Researcher: The target is L-threonylcarbamoyladenylate synthase from unclassified Bdellovibrionales, possibly a single domain: MSYENIYIYPTDTVWGIGASIYLKEAQVQIAQIKKTSADKPLSIIFYDLDEVMTSFDLPEFMDKVWLQKFFSLETTLAVDINRAKIQIPPWINHGGPMVAFRCVSNNALKLIMAKVKAPITTTSLNHTASPPLIIKKEAFAFYLKYCKSAQFVEDDQQTLSGHSSTFVKFNDLEKFSIIRKGAISERVERYLGL

The starting nanobody, numbered sequentially along the chain, is: QVQLVETGGGLVQPGGSLRLSCAASGFDIEDRIIGWARQVPGKGLEWVSYIDFLGYLYYQDSVKGRFTISRDNAKSTVYLQMNSLKPEDTAVYYCATSEPDPDDDPEIDSWGQGTQVTVSS

Folding the sequences together gives this model.
């Protein structure tokens, strides 16, 4: 069984693993690599902020400038799935009413997006319940041990904070709540008026 | 100060129904994982069903199609409608919660006093 459609890449937080949102089998393989349930909702990662804006129907205040600052704060945003302007495959949200995404503009994701030409799923590179991997040498060791046929994409210019993203929910009443606090969650709270 | 108070347990015949209620306080139930766990003899506490922070509904395979989880956010209350009950469903049912973890499987970190459900002819 080959993992050739699976990508391992650094982000602004931790090392990530993902594949095209349109490849169901790849998502099952990622769950197997992580030793976690395949039925769990998955987050999406974008390279290009313009693609975020064309993929989701966001309120006027969430313009490109606002979103650029928001995602620079190591964030994941969850919105009602009815805001999606692209079709979200059923293996992404498993019938749930919300979808989560982030945008990270680095060279690794640029190369991945040029090849995949679709949004990709994203989650931490780890086995479930183990700390996510931050150091490239350890991420590469994990890759060699558990998923060698996957695509390991490096980016030595990307600094990783070592903490998971601040996970923010924007609900159907247009209210923000913090689901998971990241390293700079206090800055996120101030930005959102929380 | 997370508080979880269960009601609705009791004795019921096979094929019968019960509805469990959990009054939750000390947190916003929309922003955590919350649901129902049961104690299985020889095993620890395991999730029966939960609603996650994105509204995803989880059901243990043994209860799919028979149990329905729901919540009323205004009342901070979570419900479990249990239909087509079997003797194997006999257990103490706990309202339970977990810290949100978008990347990993949820582990139960708080639970109430429990309510007994007995399915017997």

Modeller: All structures and outcomes here come from computation, not experiment.

Researcher: After L54F+Y56R, does predicted binding go down?

Modeller: Yes, sharply, so the starting design remains the current lead. In its CDR2, Leu54 rests against target Met98 and Phe167, while Tyr56 hydrogen-bonds to the backbone of target Asp39 and lies against Pro41 and His94. The variant has no reliable pose, so its contacts cannot explain the drop.

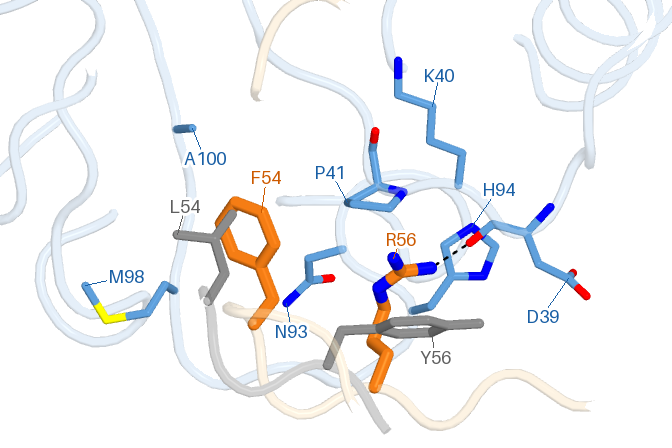
L54F+Y56R, with old side chains in gray, new ones in orange, and target residues including Asp39, Pro41, His94 and Met98 in blue. Each close-up shows one of several predicted models, with close polar atoms joined by dashes; the discussion ignores those that don't recur across predictions.

Researcher: If D31E+Y56L were built, would it be expected to beat the current lead?

Modeller: Probably not; it would fall short. In CDR1, Asp31 forms a salt bridge with target Lys169 and a hydrogen bond with Ser177, and the longer glutamate keeps neither. Binder Leu56 still meets target Pro41 and His94 but has no hydroxyl to offer Asp39. New polar contacts from CDR3 apparently don't compensate.

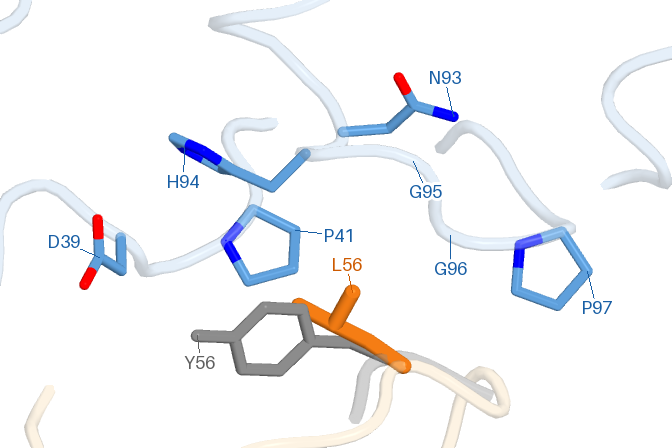
Y56L beside target Asp39, Pro41 and His94.

Researcher: Would L54Y+G55Q hurt the binder's modelled grip?

Modeller: Yes, badly. Binder Tyr54 spreads further, reaching target Pro41, Val99 and Ala100, and Gln55 leans on target Pro97, which glycine only grazed. But binder Glu30 and Phe53 lose their backbone hydrogen bonds to target Lys169, and Asp31 loses target Ser177. The added bulk may push the loops out of register.

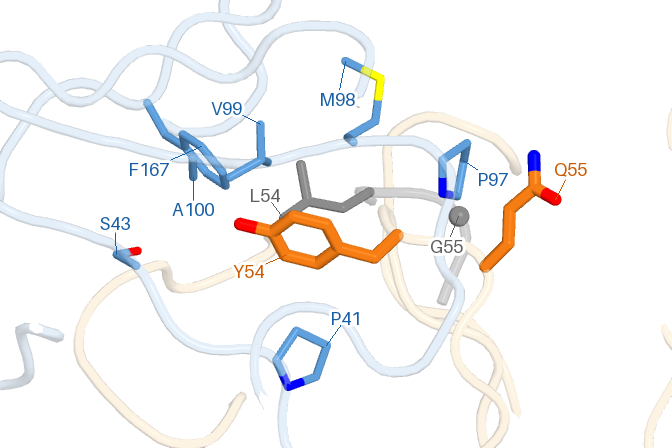
L54Y+G55Q near target Pro41, Pro97, Met98 and Phe167.

Researcher: Is L54V+G55N predicted to bind less or more avidly than the current lead?

Modeller: Far less avidly. No dependable pose emerges, so any reason is conjecture. Valine may be too short to span target Met98 and Phe167, or the CDR2 turn may need glycine's backbone freedom.

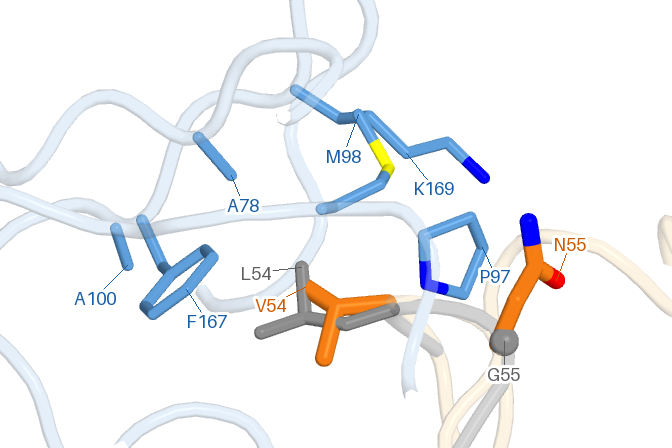
L54V+G55N near target Pro97, Met98 and Phe167.

Researcher: Does L54M+D104Q weaken the computed interaction?

Modeller: No, it is essentially unaffected, and the lead stays. Flexible, nonpolar Met54 keeps target Met98 and Phe167 and adds Ala78, Val99 and Ala100. In CDR3, Gln104 lets go of target Thr128 but retains the backbone hydrogen bond to Lys40, with which binder Asp105 gains a salt bridge. Both substitutions may be tolerated, or their effects may cancel.

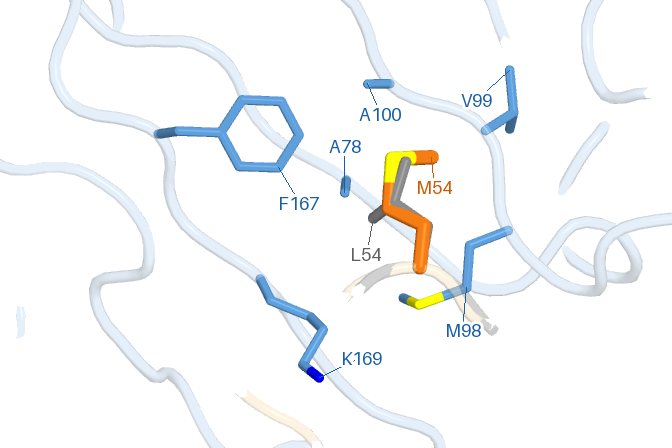
L54M among target Ala78, Met98, Val99, Ala100 and Phe167.

Researcher: With G55D+D103K, does predicted binding fall?

Modeller: Yes, a long way. Asp103 in CDR3 forms a salt bridge with target Arg180, hydrogen-bonds to Thr123 and sits against Ser124. Lysine would put a positive charge beside that arginine. Repulsion is plausible, but the variant's placement is uncertain and binder Gly55 changes too.

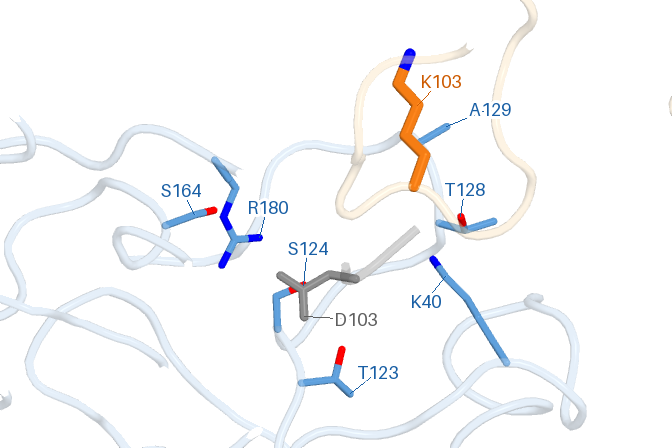
D103K laid onto the earlier design's pose, near target Thr123, Ser124 and Arg180.

Researcher: Would I33V+Y58W, once built, be expected to outdo the current lead?

Modeller: Most likely, yes, and both substitutions carry forward. Neither isoleucine nor valine at CDR1 position 33 touches the target consistently. Nor does Tyr58 in CDR2, while the larger tryptophan just brushes target Ser37 and Asp39. Binder Leu54 gains target Ala78, and binder Asp105 trades a hydrogen bond to target Thr36 for one to the Ser37 backbone. The benefit may be indirect, through how the loops settle.

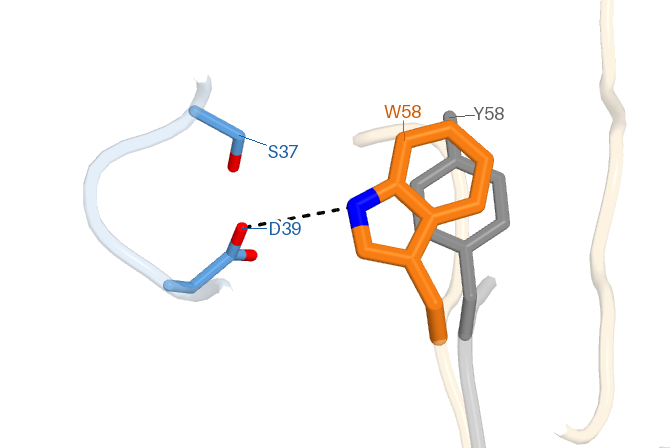
Y58W beside target Ser37 and Asp39.

Researcher: Would D31N+P100D loosen the modelled grip?

Modeller: Yes, it would weaken it. Binder Asn31 keeps a hydrogen bond to target Lys169 but gives up the salt bridge and the bond to Ser177. Pro100 in CDR3 rests on target Ile179, whereas aspartate finds no lasting partner. The loop's contacts shuffle, with binder Asp101 gaining target Arg180 and binder Asp103 losing target Thr123, perhaps because proline's stiffness is gone.

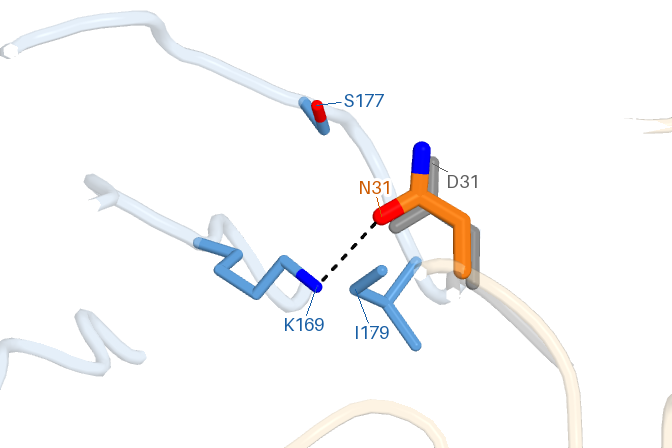
D31N beside target Lys169, Ser177 and Ile179.

Researcher: Does G55R+D103Y bind less or more avidly in the predictions?

Modeller: Much less avidly, with no trustworthy pose to interpret. Tyrosine cannot reproduce binder Asp103's salt bridge with target Arg180, and arginine is a large addition beside target Pro97. Either could be responsible.

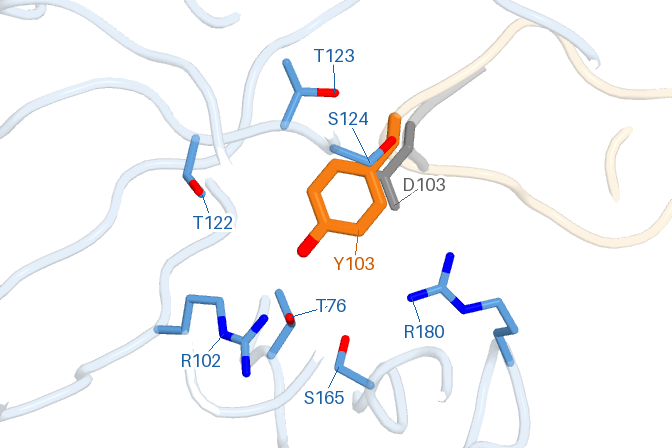
D103Y near target Thr123, Ser124 and Arg180.

Researcher: Does D31N+F53Y weaken the computed interaction?

Modeller: No, it tightens, and this candidate becomes the current lead. Binder Asn31 again hydrogen-bonds to target Lys169 and touches Ile179. Tyr53 in CDR2 does what phenylalanine did, covering target Phe167 and Ile179 while its backbone bonds to Lys169. The contacts don't explain the gain, but the Lys169 salt bridge appears dispensable, which casts suspicion on P100D in the earlier pairing.

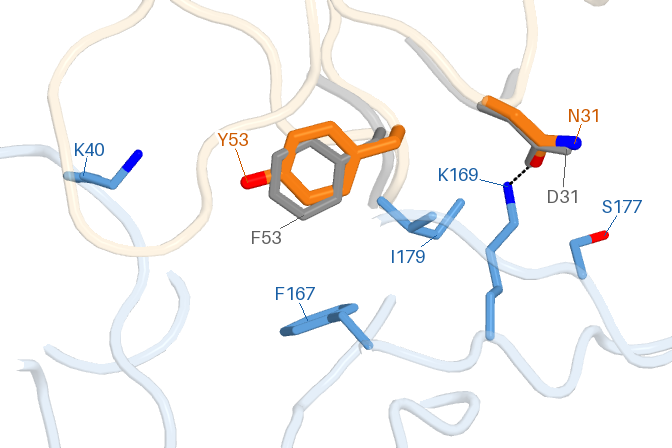
D31N+F53Y beside target Phe167, Lys169, Ser177 and Ile179.

Researcher: After D101Y+D103V, does predicted binding go down?

Modeller: Yes, steeply. In CDR3, Asp101's backbone hydrogen bond to target Lys40 disappears, and tyrosine makes no stable contact. Nonpolar Val103 merely grazes target Ala129, abandoning Thr123, Ser124 and Arg180. Binder Pro102 also leaves target Phe167, suggesting that the loop has lost its anchoring.

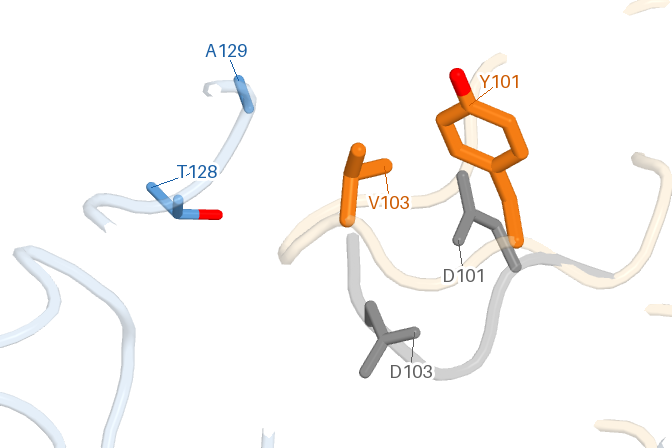
D101Y+D103V near target Thr128 and Ala129, with the old binder laid onto the new pose.

Researcher: Assuming G55K+Y56V were built, would you expect it to beat the current lead?

Modeller: Probably not; it would fall far short. Binder Lys55 lies against target Pro97, but the small Val56 holds only target Pro41, losing His94 and the Asp39 hydrogen bond. Binder Leu54 also slips off target Ala78 and Lys169. Extra contact with Pro97 seems a poor exchange for the tyrosine's reach.

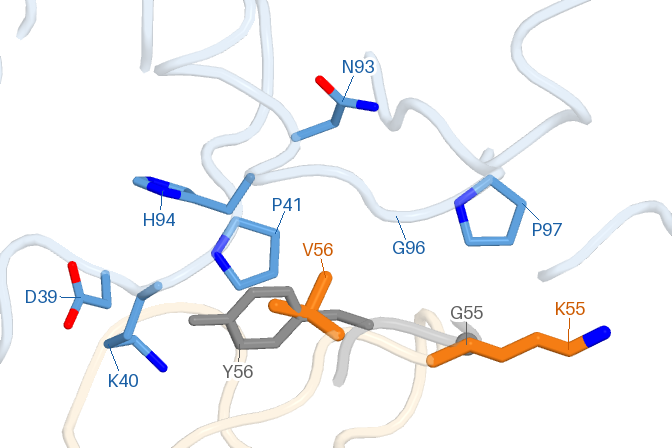
G55K+Y56V near target Asp39, Pro41, His94 and Pro97.

Researcher: Would P102G+D104S hurt the modelled grip?

Modeller: Yes, severely. Binder Pro102 fits against target Phe167 and Arg180, while glycine hardly reaches Arg180. Binder Ser104 only skims target Lys40, Thr128 and Ala129, where aspartate made hydrogen bonds, and binder Asp101 loses Lys40 too. Removing the proline ring probably costs both nonpolar surface and loop rigidity, though the serine may contribute.

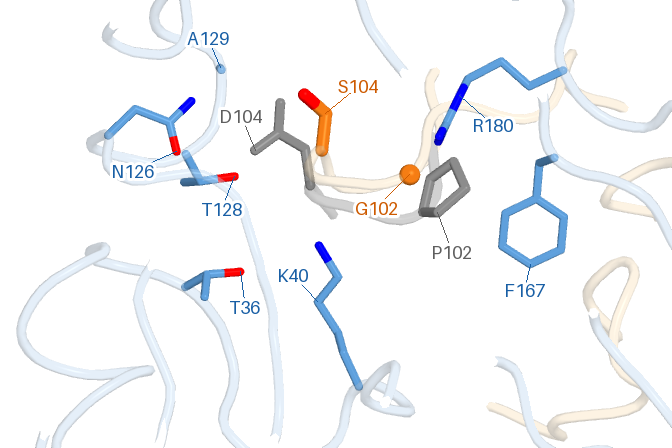
P102G+D104S near target Lys40, Thr128, Ala129, Phe167 and Arg180.

Researcher: Is D104G+E107K predicted to bind less or more avidly?

Modeller: More avidly, so both substitutions join the current lead. Binder Gly104 gives up target Thr128 and Ala129 but keeps the backbone hydrogen bond to Lys40, which needs no side chain. Lys107 in CDR3 lightly touches target Ala129, where glutamate had no regular contact. Glycine may ease the turn, or the pair may reduce repulsion within a very acidic loop; the contacts don't settle it.

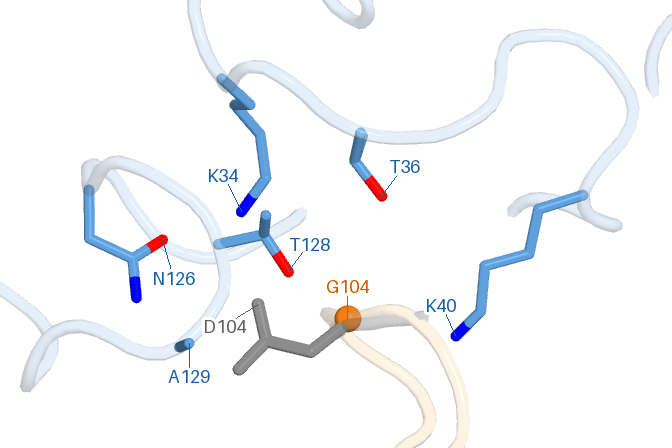
D104G near target Lys40, Thr128 and Ala129.

Researcher: Does P102I+D103Y weaken the computed interaction?

Modeller: Yes, greatly. Binder Ile102 retains target Arg180 but loses Phe167. Binder Tyr103 touches target Ser124 and Pro132 and bonds through its backbone to Thr128, but forfeits the Arg180 salt bridge and the hydrogen bonds to Lys34, Thr123 and Ser124. The backbone at binder positions 101, 102 and 104 releases target Lys40, so the loop apparently cannot accommodate this bulkier pair.

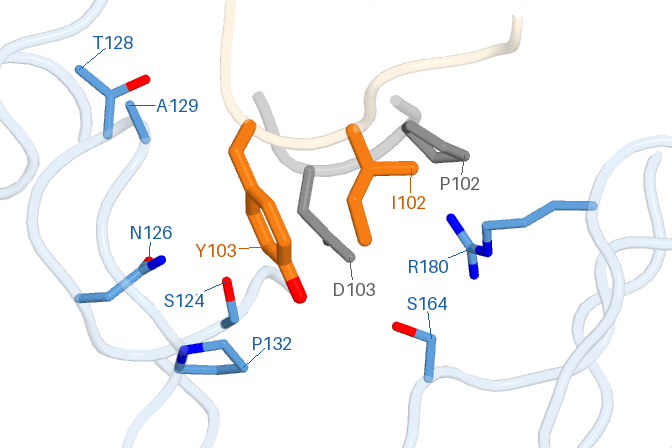
P102I+D103Y near target Ser124, Thr128, Pro132 and Arg180.

Researcher: With Y53E+Y56A, does predicted binding drop?

Modeller: Yes, it goes down. Binder Glu53 keeps the backbone bond to target Lys169 and touches Ile179, but no longer covers Phe167. Binder Ala56 reaches only target Pro41, losing Asp39 and His94. Removing both aromatic rings likely leaves these surfaces poorly covered.

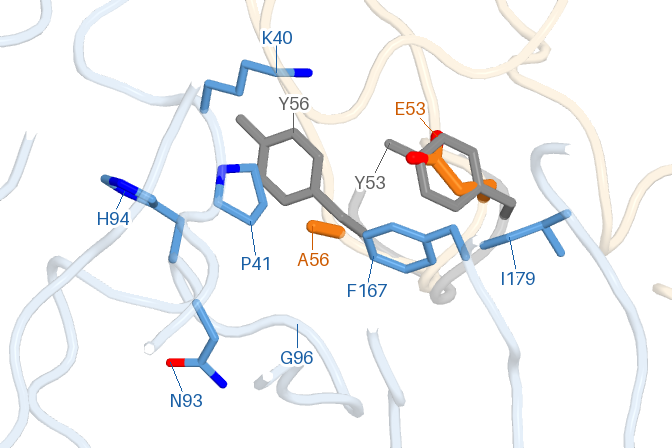
Y53E+Y56A near target Pro41, His94, Phe167 and Ile179.

Researcher: If N31L+P102K were built, would it be expected to beat the current lead?

Modeller: Probably not; it would trail badly. Binder Leu31 touches target Ser177 and Ile179, but its side chain cannot hydrogen-bond to Lys169. Binder Lys102 loses target Lys40, Phe167 and Arg180, and the whole pose moves. A positive side chain seems ill suited to a spot flanked by lysine and arginine.

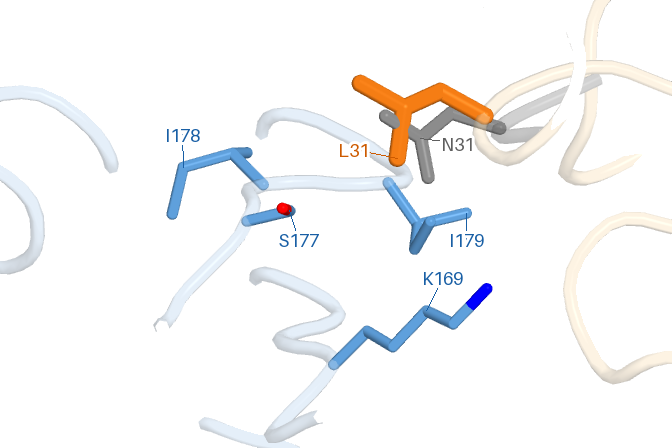
N31L beside target Lys169, Ser177 and Ile179.

Researcher: Would Y53F+W58Y hurt the modelled grip?

Modeller: Yes, it would weaken it, so the lead stays. Binder Phe53 makes the same contacts as tyrosine, while Tyr58 loses tryptophan's faint touch on target Asp39. Further away, binder Asp103 loses target Lys34 and Ser124. Undoing these earlier substitutions together suggests that at least one helps, perhaps indirectly.

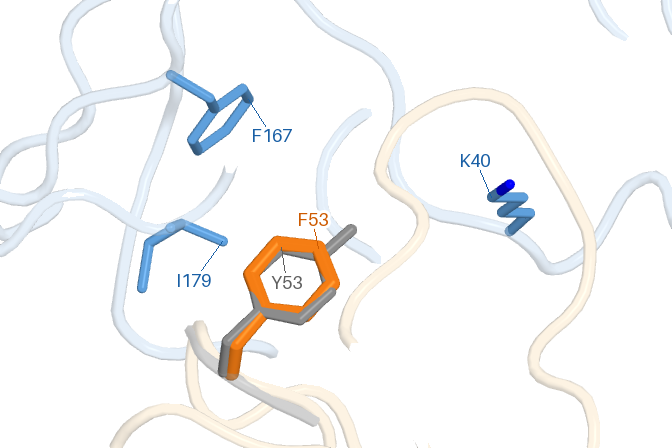
Y53F beside target Lys40, Phe167 and Ile179.

Researcher: Which design comes out best overall?

Modeller: The one carrying D31N+I33V+F53Y+Y58W+D104G+E107K. It is predicted to bind far better than the start, with a confidently modelled interface: QVQLVETGGGLVQPGGSLRLSCAASGFDIENRVIGWARQVPGKGLEWVSYIDYLGYLWYQDSVKGRFTISRDNAKSTVYLQMNSLKPEDTAVYYCATSEPDPDGDPKIDSWGQGTQVTVSS

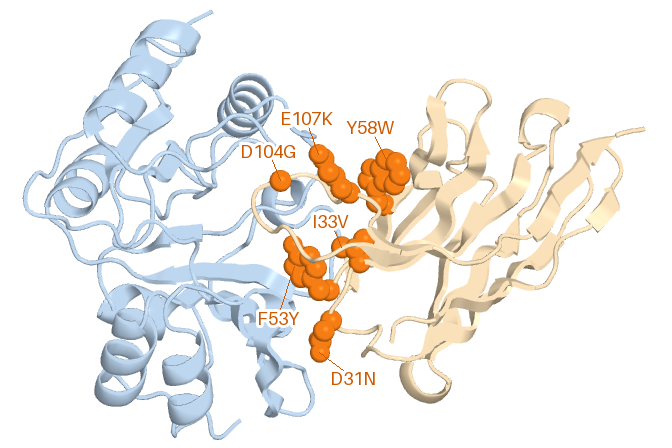
The final complex, with the target in pale blue, the binder in pale orange, and side chains that differ from the start as orange spheres.

Researcher: What does this target want from a binder?

Modeller: The predictions favor a compact CDR3 with aspartate at 103, pairing with target Arg180 and hydrogen-bonding to Thr123 and Ser124. They favor prolines at binder positions 100 and 102, against target Ile179 and Phe167 respectively, and a loop backbone that can bond to target Lys40. Binder Asp105 adds polar contacts with target Thr36, Ser37 and Thr128, while position 104 can do without a side chain.

In CDR2, they favor an aromatic ring at 53 over target Phe167 and Ile179, leucine or perhaps methionine at 54 against target Met98, glycine at 55, and tyrosine at 56 reaching target Asp39, Pro41 and His94. In CDR1, a short polar residue at 31 suits target Lys169 and need not be charged. Val33, Trp58 and Lys107 belong to the favored binder but contact the target little, if at all.

Substitutions come in pairs, so individual blame is uncertain. Still, the predictions argue against aromatic or β-branched residues at binder position 54, any of the side chains tried at 55, and replacing Tyr56, either CDR3 proline or Asp103, particularly with a positive charge facing target Arg180.